# Redesigning a minibinder for a Maricaulis hemerythrin-domain protein

The target was the hemerythrin HHE cation binding domain-containing protein from Maricaulis.

Target sequence, possibly a single domain: MFDTRFDPMDQINLMQENVLDCLGSAVENTLSSVRGAAAFQRGIDQLDRLSAFKADHVYAPLSADPLAREYVAHLDEQLLDLMARIDVLRTHVELGLEVGSDNAEGMADSLLALVRQLRISFSREAALIPVYAAWQERAPLHTAPPRELQLAGAHL

Starting binder: SEEVKELFKEFMKKVKENFKKLRKGDDEDDEEEFEEFIKEQMGDPSFTGLFMFWVKLKKKKAA

This is the structural model for those sequences.
């Protein structure tokens, strides 16, 4: 096996599955149960890790390339709107669990809407996968290597 | 423009493959869901921008 190219999109797909599985478990067990609330918290933890992974391995590298930056800037604008809606929905559930809200129906509705918005956001990124693959193939020297270059930049 | 149409077909095939992975499904409803998804995306400049960038990456710099 000589193809050693790192493809973050396979990892992103796996992490997206984990987020949706955790939140699906929260739906199935209900937010009022210990198991459902724990599944929600685990799903949110995984969502935060996924967001950081995307930022580090996809968006930051693309934004650092002047040729790529122009084309991905519009994607960032649309994702900000989706992320804002996701933030409102998750915060409603998080605060409701924290304060012991008596609006169980509203929290359940927000959880279902959160899952829907995440699926939309993840699906929108399906178009990014072939772009990243093509970019990575054309720019191996620009993303090459390395660690020594990162160490040189560490004095900044 | 005929080259662009062929490239768009190839791009859409790749997007569809990844869309199906995210759904974990392999049923006939995926086809209708994908068509609706694409209809929404075609109205979004960011989707067109991704396609145009992908085309630029695929093209040679030949004169």
């Amino acid at each position: 096996m000589f193809d050693t190219r790192f493809d973050p999109m396979d990892q992103i797909n796996l992490m997206q599955e984990n987020v949706l599985d955790c939140l699906g478990s929260a739906v199935e067990n209900t937010l009022s149960s210990v198991r459902g609330a724990a599944a929600f918290q685990r799903g949110i933890d995984q969502l935060d890790r996924l967001s950081a992974f995307k930022a580090d391995h996809v968006y930051a590298p693309l934004s650092a390339d002047p040729l790529a930056r122009e084309y991905v800037a519009h994607l960032d604008e649309q994702l900000l709107d989706l992320m804002a809606r996701i933030d409102v929905l998750r915060t409603h559930v998080e605060l409701g669990l924290e304060v012991g809200s008596d609006n169980a129906e509203g929290m359940a509705d927000s959880l279902l809407a959160l899952v829907r918005q995440l699926r939309i956001s993840f699906s929108r990124e399906a178009a990014l996968i072939p772009v990243y693959a093509a970019w990575q193939e054309r720019a191996p020297l620009h993303t090459a290597p390395p660690r020594e270059l990162q160490l040189a930049g560490a004095h900044l | 423009s005929e080259e662009v149409k062929e490239l768009f077909k190839e791009f859409m095939k790749k997007v569809k493959e990844n869309f199906k992975k995210l759904r974990k499904g392999d049923d006939e409803d995926d086809e209708e869901e994908f068509e609706e998804f694409i209809k929404e995306q075609m109205g979004d400049p960011s989707f067109t921008g991704l396609f145009m960038f992908w085309v630029k990456l695929k093209k040679k710099k030949a004169a």

Every structure and outcome here was computed rather than measured, so the effects on binding are a model's informed guesses.

## Design 1: Q41→F and F53→I

This pair scored about level with the starting binder, which remained the template. The swaps put an aromatic ring on the binder's second helix and removed one from its third. The model could place neither version on the target with confidence, so there were no reliable contacts to compare.

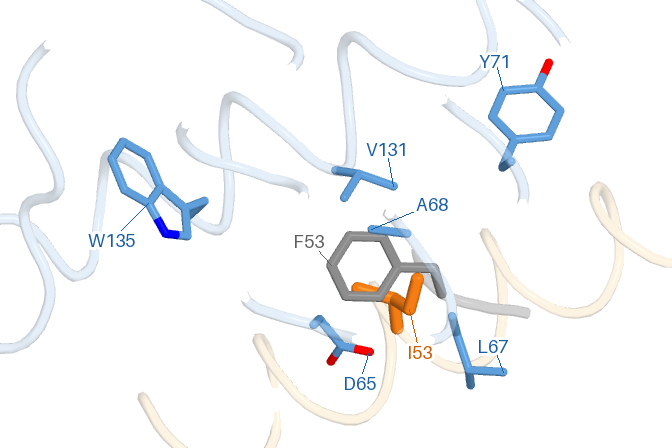
The F53→I swap near target L67, A68 and V131, with the old side chain in gray, the new one in orange and target residues in blue. These views use one predicted model apiece and draw its polar contacts as dashes; the description keeps to bonds found in a majority of the models.

## Design 2: Q41→D

With this swap the binder came out far ahead in the prediction, and it became the template. The model now settled on a pose, in which binder D41 made a salt bridge with target R124 and a hydrogen bond to target Y71. Aspartate's negative charge can pair with arginine in a way that glutamine and phenylalanine cannot, which may have helped fix the orientation.

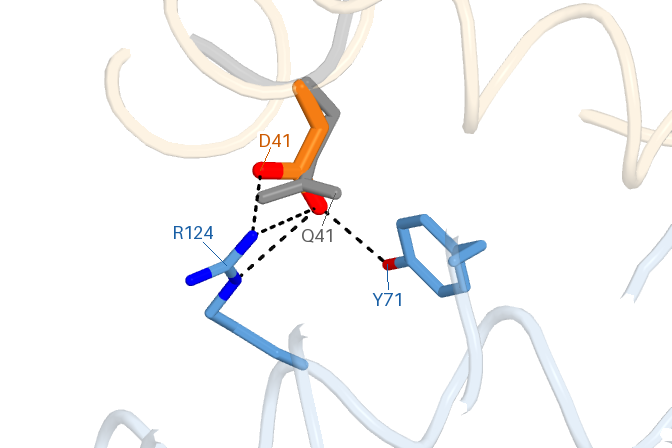
Q41→D with target Y71 and R124, the old binder laid onto the new pose.

## Design 3: D41→A and S46→H

The result was far less likely to bind, by the model, and was dropped. Binder D41 had linked target Y71 and R124, while S46, on the third helix, had rested against target E70 and Y71 and hydrogen-bonded to H74. After the swaps, no dependable pose remained. Alanine cannot make aspartate's polar bonds, and histidine may be too bulky for serine's place, so either could have been responsible.

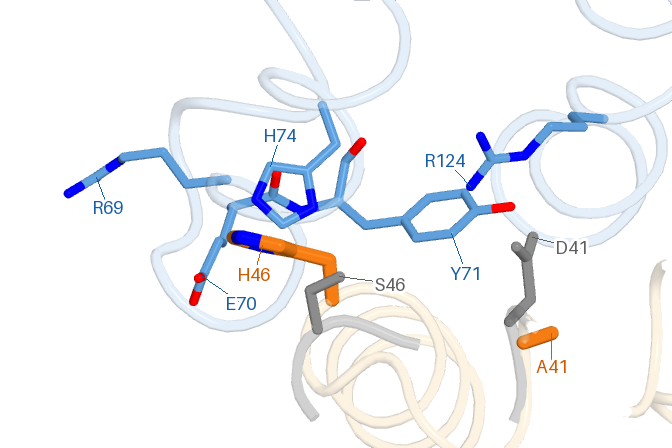
S46→H and D41→A laid onto the earlier design's pose, with target E70, Y71, H74 and R124.

## Design 4: L22→K and F37→W

The prediction barely moved, and the template stayed. On the binder's first helix, L22 had lain against target S123, E125 and A126. Lysine kept the first two contacts and reached N13 and Q16 with hydrogen bonds. On the second helix, W37 retained phenylalanine's contact with target R124 and added A127. The extra contacts brought no net gain.

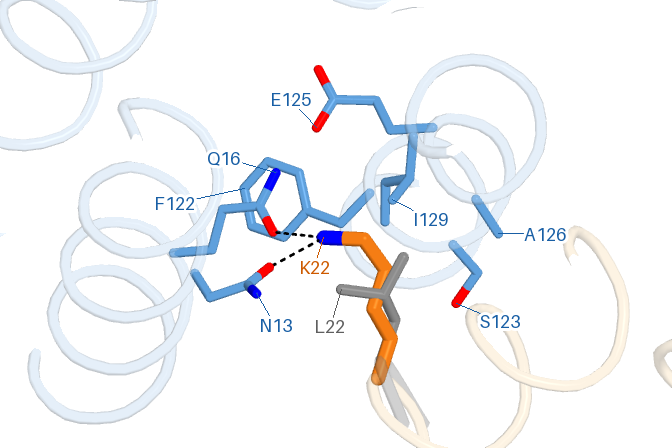
L22→K among target N13, Q16, S123, E125 and A126.

## Design 5: F37→W

On its own, this swap also tied with the template and was not kept. The larger ring leaned on target R124 just as phenylalanine had, suggesting that either aromatic could cover the arginine. Elsewhere, binder K24 gained a salt bridge with target E17, without a clear benefit.

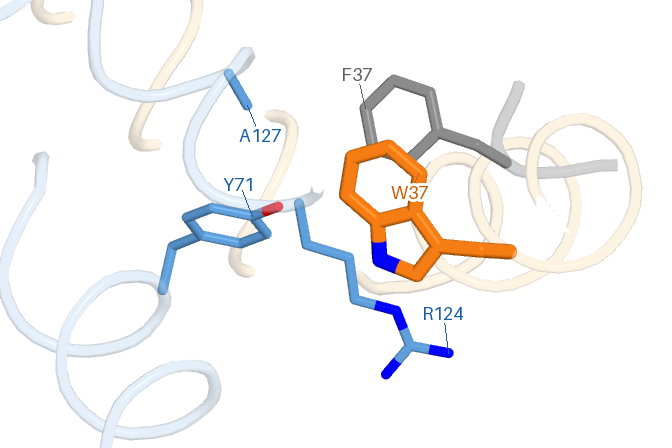
F37→W beside target Y71, R124 and A127.

## Design 6: F11→Y and R23→M

These two first-helix swaps were superior by the score, and both entered the template. Binder F11 had sat against target P130 and V131. Tyrosine stayed on P130, and its hydroxyl allowed a hydrogen bond to the backbone of A127.

Binder R23 had only grazed target R119 and S123, whereas methionine settled against both and against I120. A flexible, uncharged chain plausibly suits a patch that offers an isoleucine next to a positive charge. Binder E33 also gained a salt bridge with target R116, while binder M52 lost touch with target L67. Neither swap was tested alone, so the credit belongs to the pair.

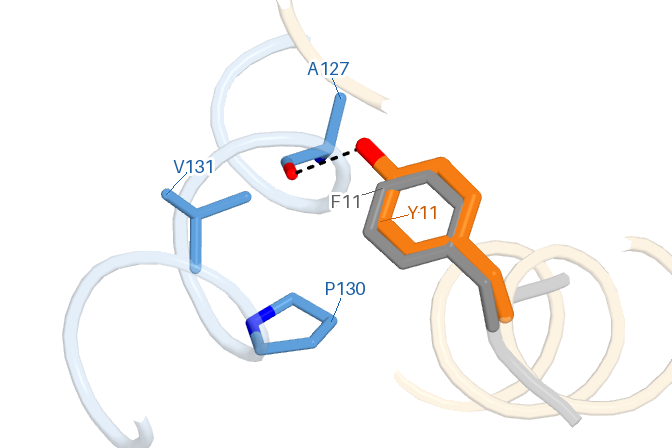
F11→Y next to target A127, P130 and V131.

## Design 7: K59→I

The model saw little difference, so the template kept its lysine. Position 59 lies near the end of the binder's third helix, and neither side chain made a lasting contact with the target.

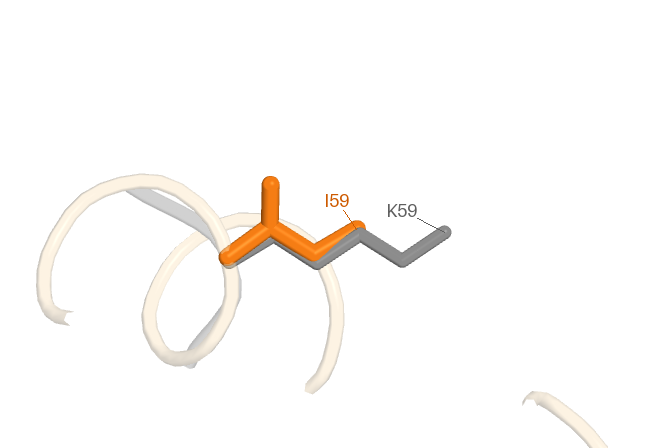
K59→I, with no target residue close enough to be drawn.

## Design 8: F37→Y and L50→E

This design fell far behind in the prediction and was discarded. Binder F37 had covered target R124. Binder L50, on the third helix, had nestled among target A68, Y71, A127, L128 and V131, with a backbone-to-backbone hydrogen bond to L67. With both swaps, the model lost confidence in the pose. Putting a charge into that greasy pocket was the likelier cause, though the tyrosine could have contributed.

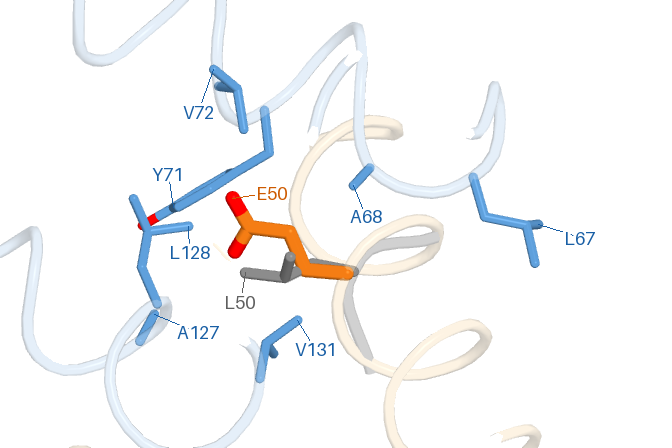
L50→E laid onto the earlier design's pose, among target L67, A68, Y71, A127, L128 and V131.

## Design 9: L50→K

Lysine here made the binder far less likely to bind, by the model, and the template held. This single swap was enough to turn leucine's snug fit into an uncertain pose. Together with the glutamate design, it suggested that the pocket around target Y71, L128 and V131 tolerates neither charge, probably because burial strips a charged group of its water.

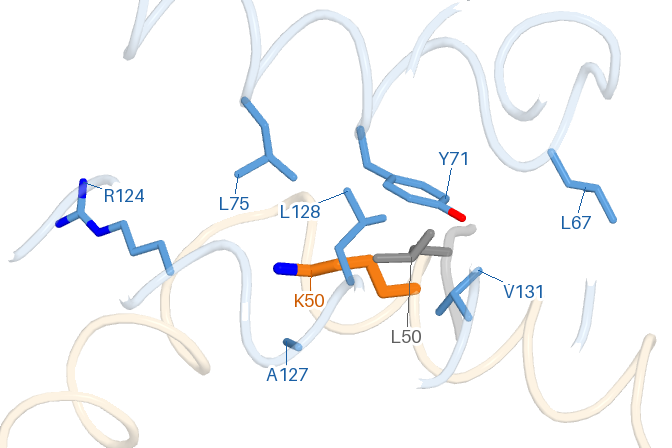
L50→K with target L67, Y71, A127, L128 and V131.

## Design 10: W54→V

The valine version was far inferior by the score and was set aside. One helical turn beyond L50, binder W54 had spread its rings over target P130 and V131. With valine, the model found no convincing placement. Valine is hydrophobic too, but was probably too small to cover that surface.

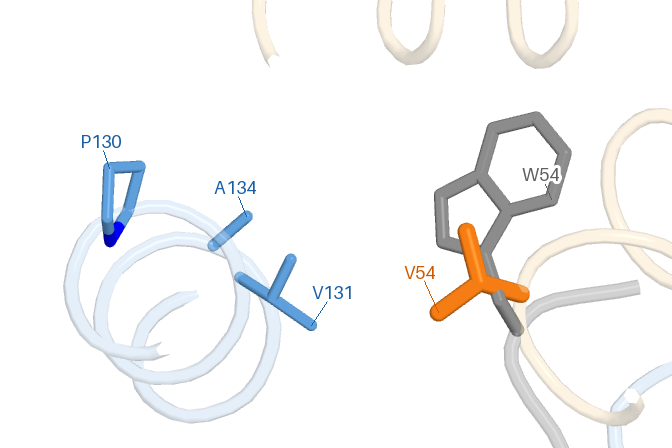
W54→V facing target P130, V131 and A134.

## Design 11: L22→Y

The prediction put this design far behind the template, which stayed. Binder L22 had touched target S123 and A126, and its backbone had hydrogen-bonded to R119. Tyrosine lay against F122 and S123, losing both the A126 contact and the hydrogen bond. A rigid ring may fit poorly in a spot that had accepted leucine and lysine.

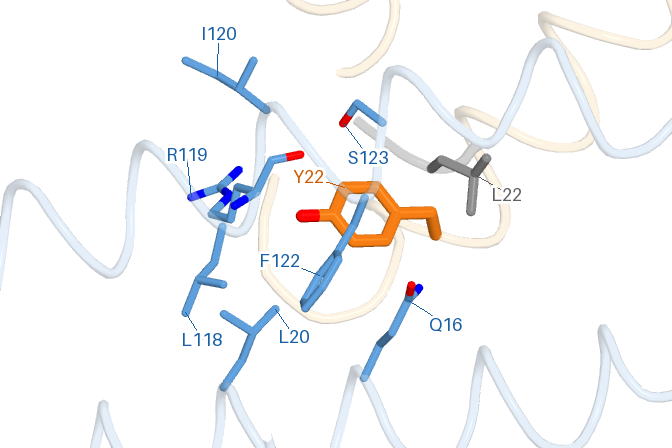
L22→Y near target R119, F122 and S123.

## Design 12: W54→L

Leucine also scored far below the template and was not kept. Tryptophan's contacts with target P130 and V131 again gave way to an unreliable pose. Two smaller hydrophobic residues had now fared alike, which pointed to a need for the broad, flat ring at binder position 54.

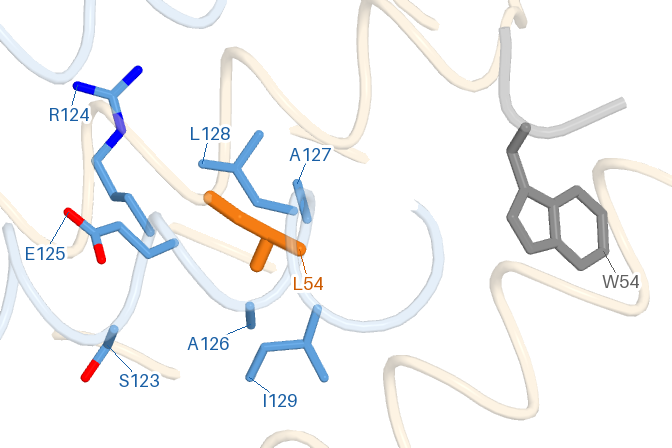
W54→L laid onto the earlier design's pose, with target residues S123 through I129.

## Design 13: L57→K and K60→R

By the model, this pair was much less likely to bind, and both swaps were dropped. Toward the end of the binder's third helix, L57 had rested on target A134 and W135. Lysine kept A134 and made a backbone hydrogen bond to R138, but lost W135. Binder R60 lay against target R138 much as K60 had.

Two salt bridges also disappeared, from binder E33 to target R116 and from binder K61 to target E137. Trading a hydrophobic contact for more positive charge near R138 could explain the decline, but the swaps were not separated.

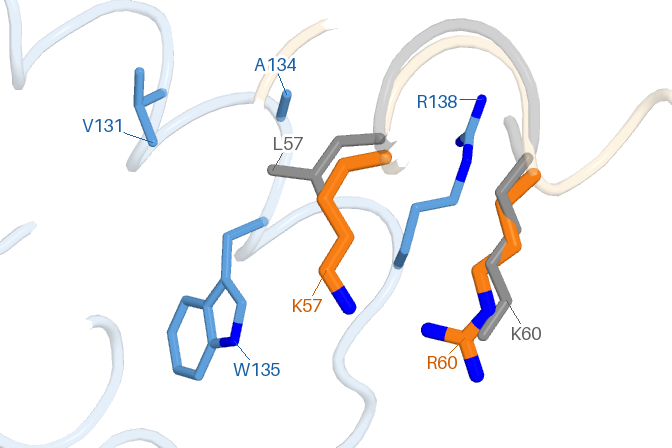
L57→K and K60→R with target V131, A134, W135 and R138.

## Design 14: L22→R

Arginine came out ahead in the prediction and joined the template. Like leucine, binder R22 touched target S123 and kept the backbone hydrogen bond to R119. It gave up A126 but added a salt bridge with E125 and hydrogen bonds to N13 and the backbone of F122. Binder F19 also came to rest on target R124.

Arginine's forked tip can bond to several partners at once. That may be why it helped where lysine, tried alongside F37→W in an earlier template, had made no clear difference.

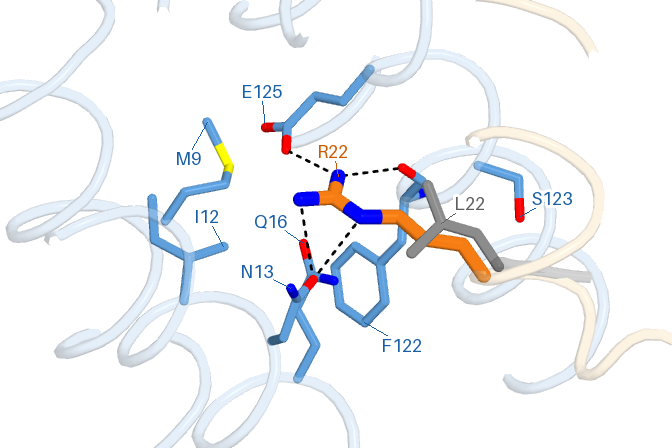
L22→R among target N13, F122, S123 and E125.

## Design 15: F53→L

This swap proved far inferior by the score, so F53 stayed. On the binder's third helix, phenylalanine had contacted target D65, L67, A68 and V131. Leucine kept the last three and traded D65 for Y71.

Other contacts shifted too. Binder F47 and K56 gained contacts with target A127 and Y71 respectively, while on the first helix F19 lost target R124, R22 lost its bond to R119, and M23 lost I120. The smaller side chain may have let the whole binder tilt.

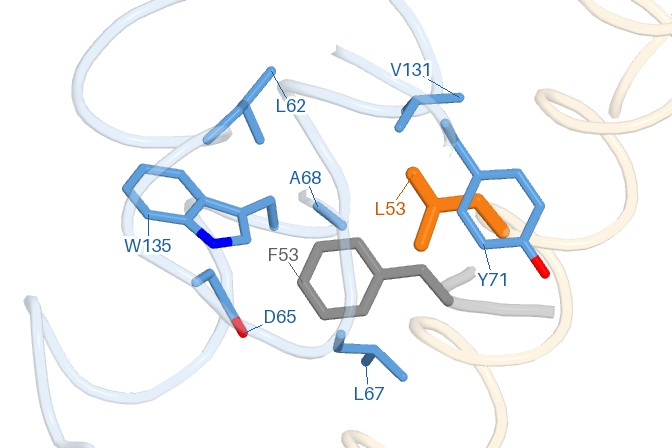
F53→L with target D65, L67, A68, Y71 and V131.

## Design 16: F37→W and K60→A

The pair finished far behind in the prediction and was not carried forward. Binder W37 added target A127 to the existing R124 contact. Binder K60 had lain along target R138 despite their like charges, and alanine scarcely reached it.

The same three first-helix contacts vanished as in design 15, although new ones formed from binder R22, D44 and P45 to target I129, Q78 and H74, respectively. Since F37→W had been neutral earlier, suspicion fell on the loss of lysine's long chain, but K60→A was never tried alone.

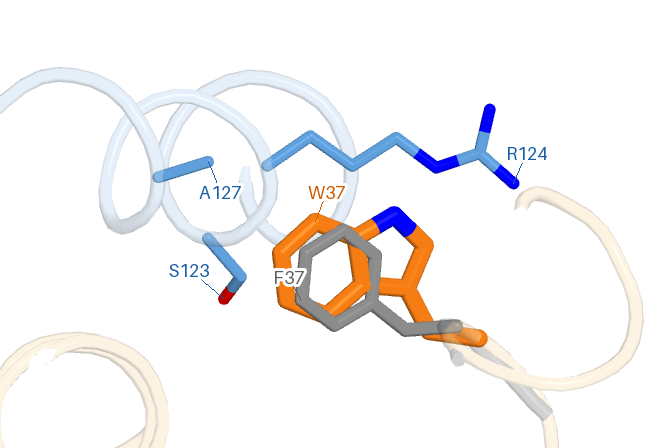
F37→W with target S123, R124 and A127, the old binder laid onto the new pose.

## Design 17: F37→W and K59→I

Together, these swaps made the binder more likely to bind, by the model, and both went into the template. Where F37 had touched only target R124, W37 also reached A127 and hydrogen-bonded to Y71, something phenylalanine's ring cannot do. Binder I59 just brushed target R138, while K59 had had no stable partner. Binder D41 gained a hydrogen bond to target H74 and lost its salt bridge with R124.

Each swap had been neutral alone in an earlier template. The gain may therefore have depended on their combination or on the swaps adopted since.

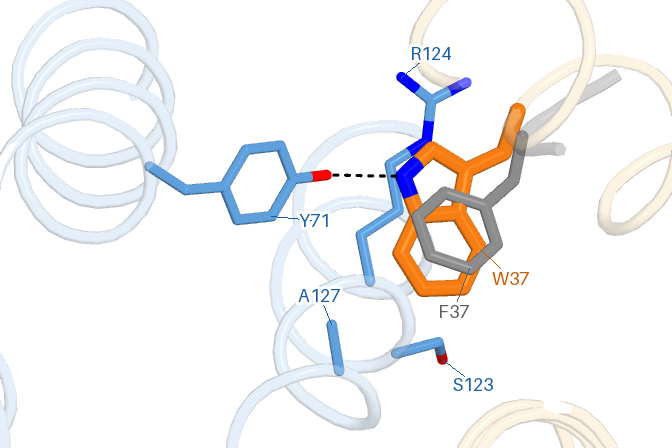
F37→W among target Y71, S123, R124 and A127.

## Design 18: R22→L

Restoring leucine was inferior by the score, and arginine stayed. Binder L22 touched target S123 and A126, but the salt bridge with E125 and the hydrogen bonds to N13, R119 and F122 were gone. Binder F19 also lost target R124, and binder D41 lost target H74. The reversal supported the idea that arginine's polar network mattered.

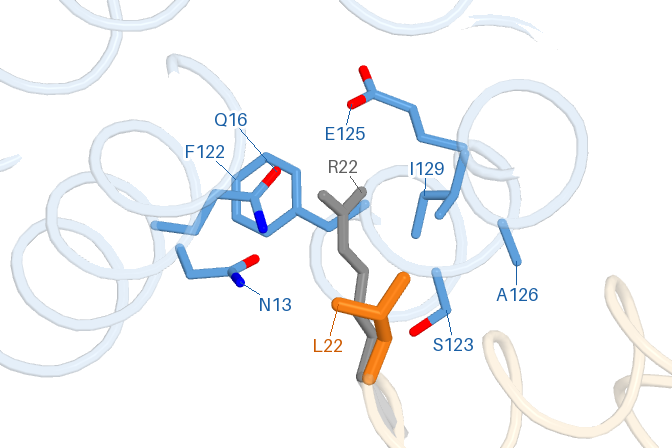
R22→L with target N13, F122, S123, E125 and A126.

## The best binder and what the target wants

Design 17 was the best overall, with a confidently modelled interface and a large predicted lead over the start. It carried F11→Y, L22→R, R23→M, F37→W, Q41→D and K59→I.

Final binder: SEEVKELFKEYMKKVKENFKKRMKGDDEDDEEEFEEWIKEDMGDPSFTGLFMFWVKLKIKKAA

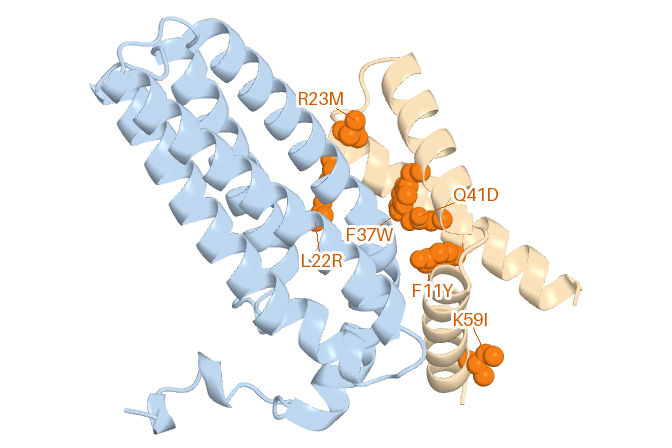
The final complex, with the target in pale blue, the binder in pale orange and the side chains that differ from the start as orange spheres.

The predictions favor a hydrophobic face on the binder's third helix. That means leucine at 50 in the pocket lined by target Y71, L128 and V131, phenylalanine at 53 against L67 and A68, and tryptophan at 54 over P130 and V131. Binder L57, on target A134 and W135, and K60, by target R138, also look worth keeping, though they were changed only in paired swaps.

Around that face, the model prefers specific polar partners: binder D41 for target Y71 and either R124 or H74, and binder R22 for target N13, E125 and the backbone of F122. Binder Y11 and M23 were favored as a pair, reaching target A127 and I120 respectively. So were W37, against target Y71 and R124, and I59, at the edge of the interface.

The predictions argue against a charge at binder position 50, smaller side chains at 53 or 54, and tyrosine at 22. On this target, staying hydrophobic was not enough, because size and shape appeared to matter too.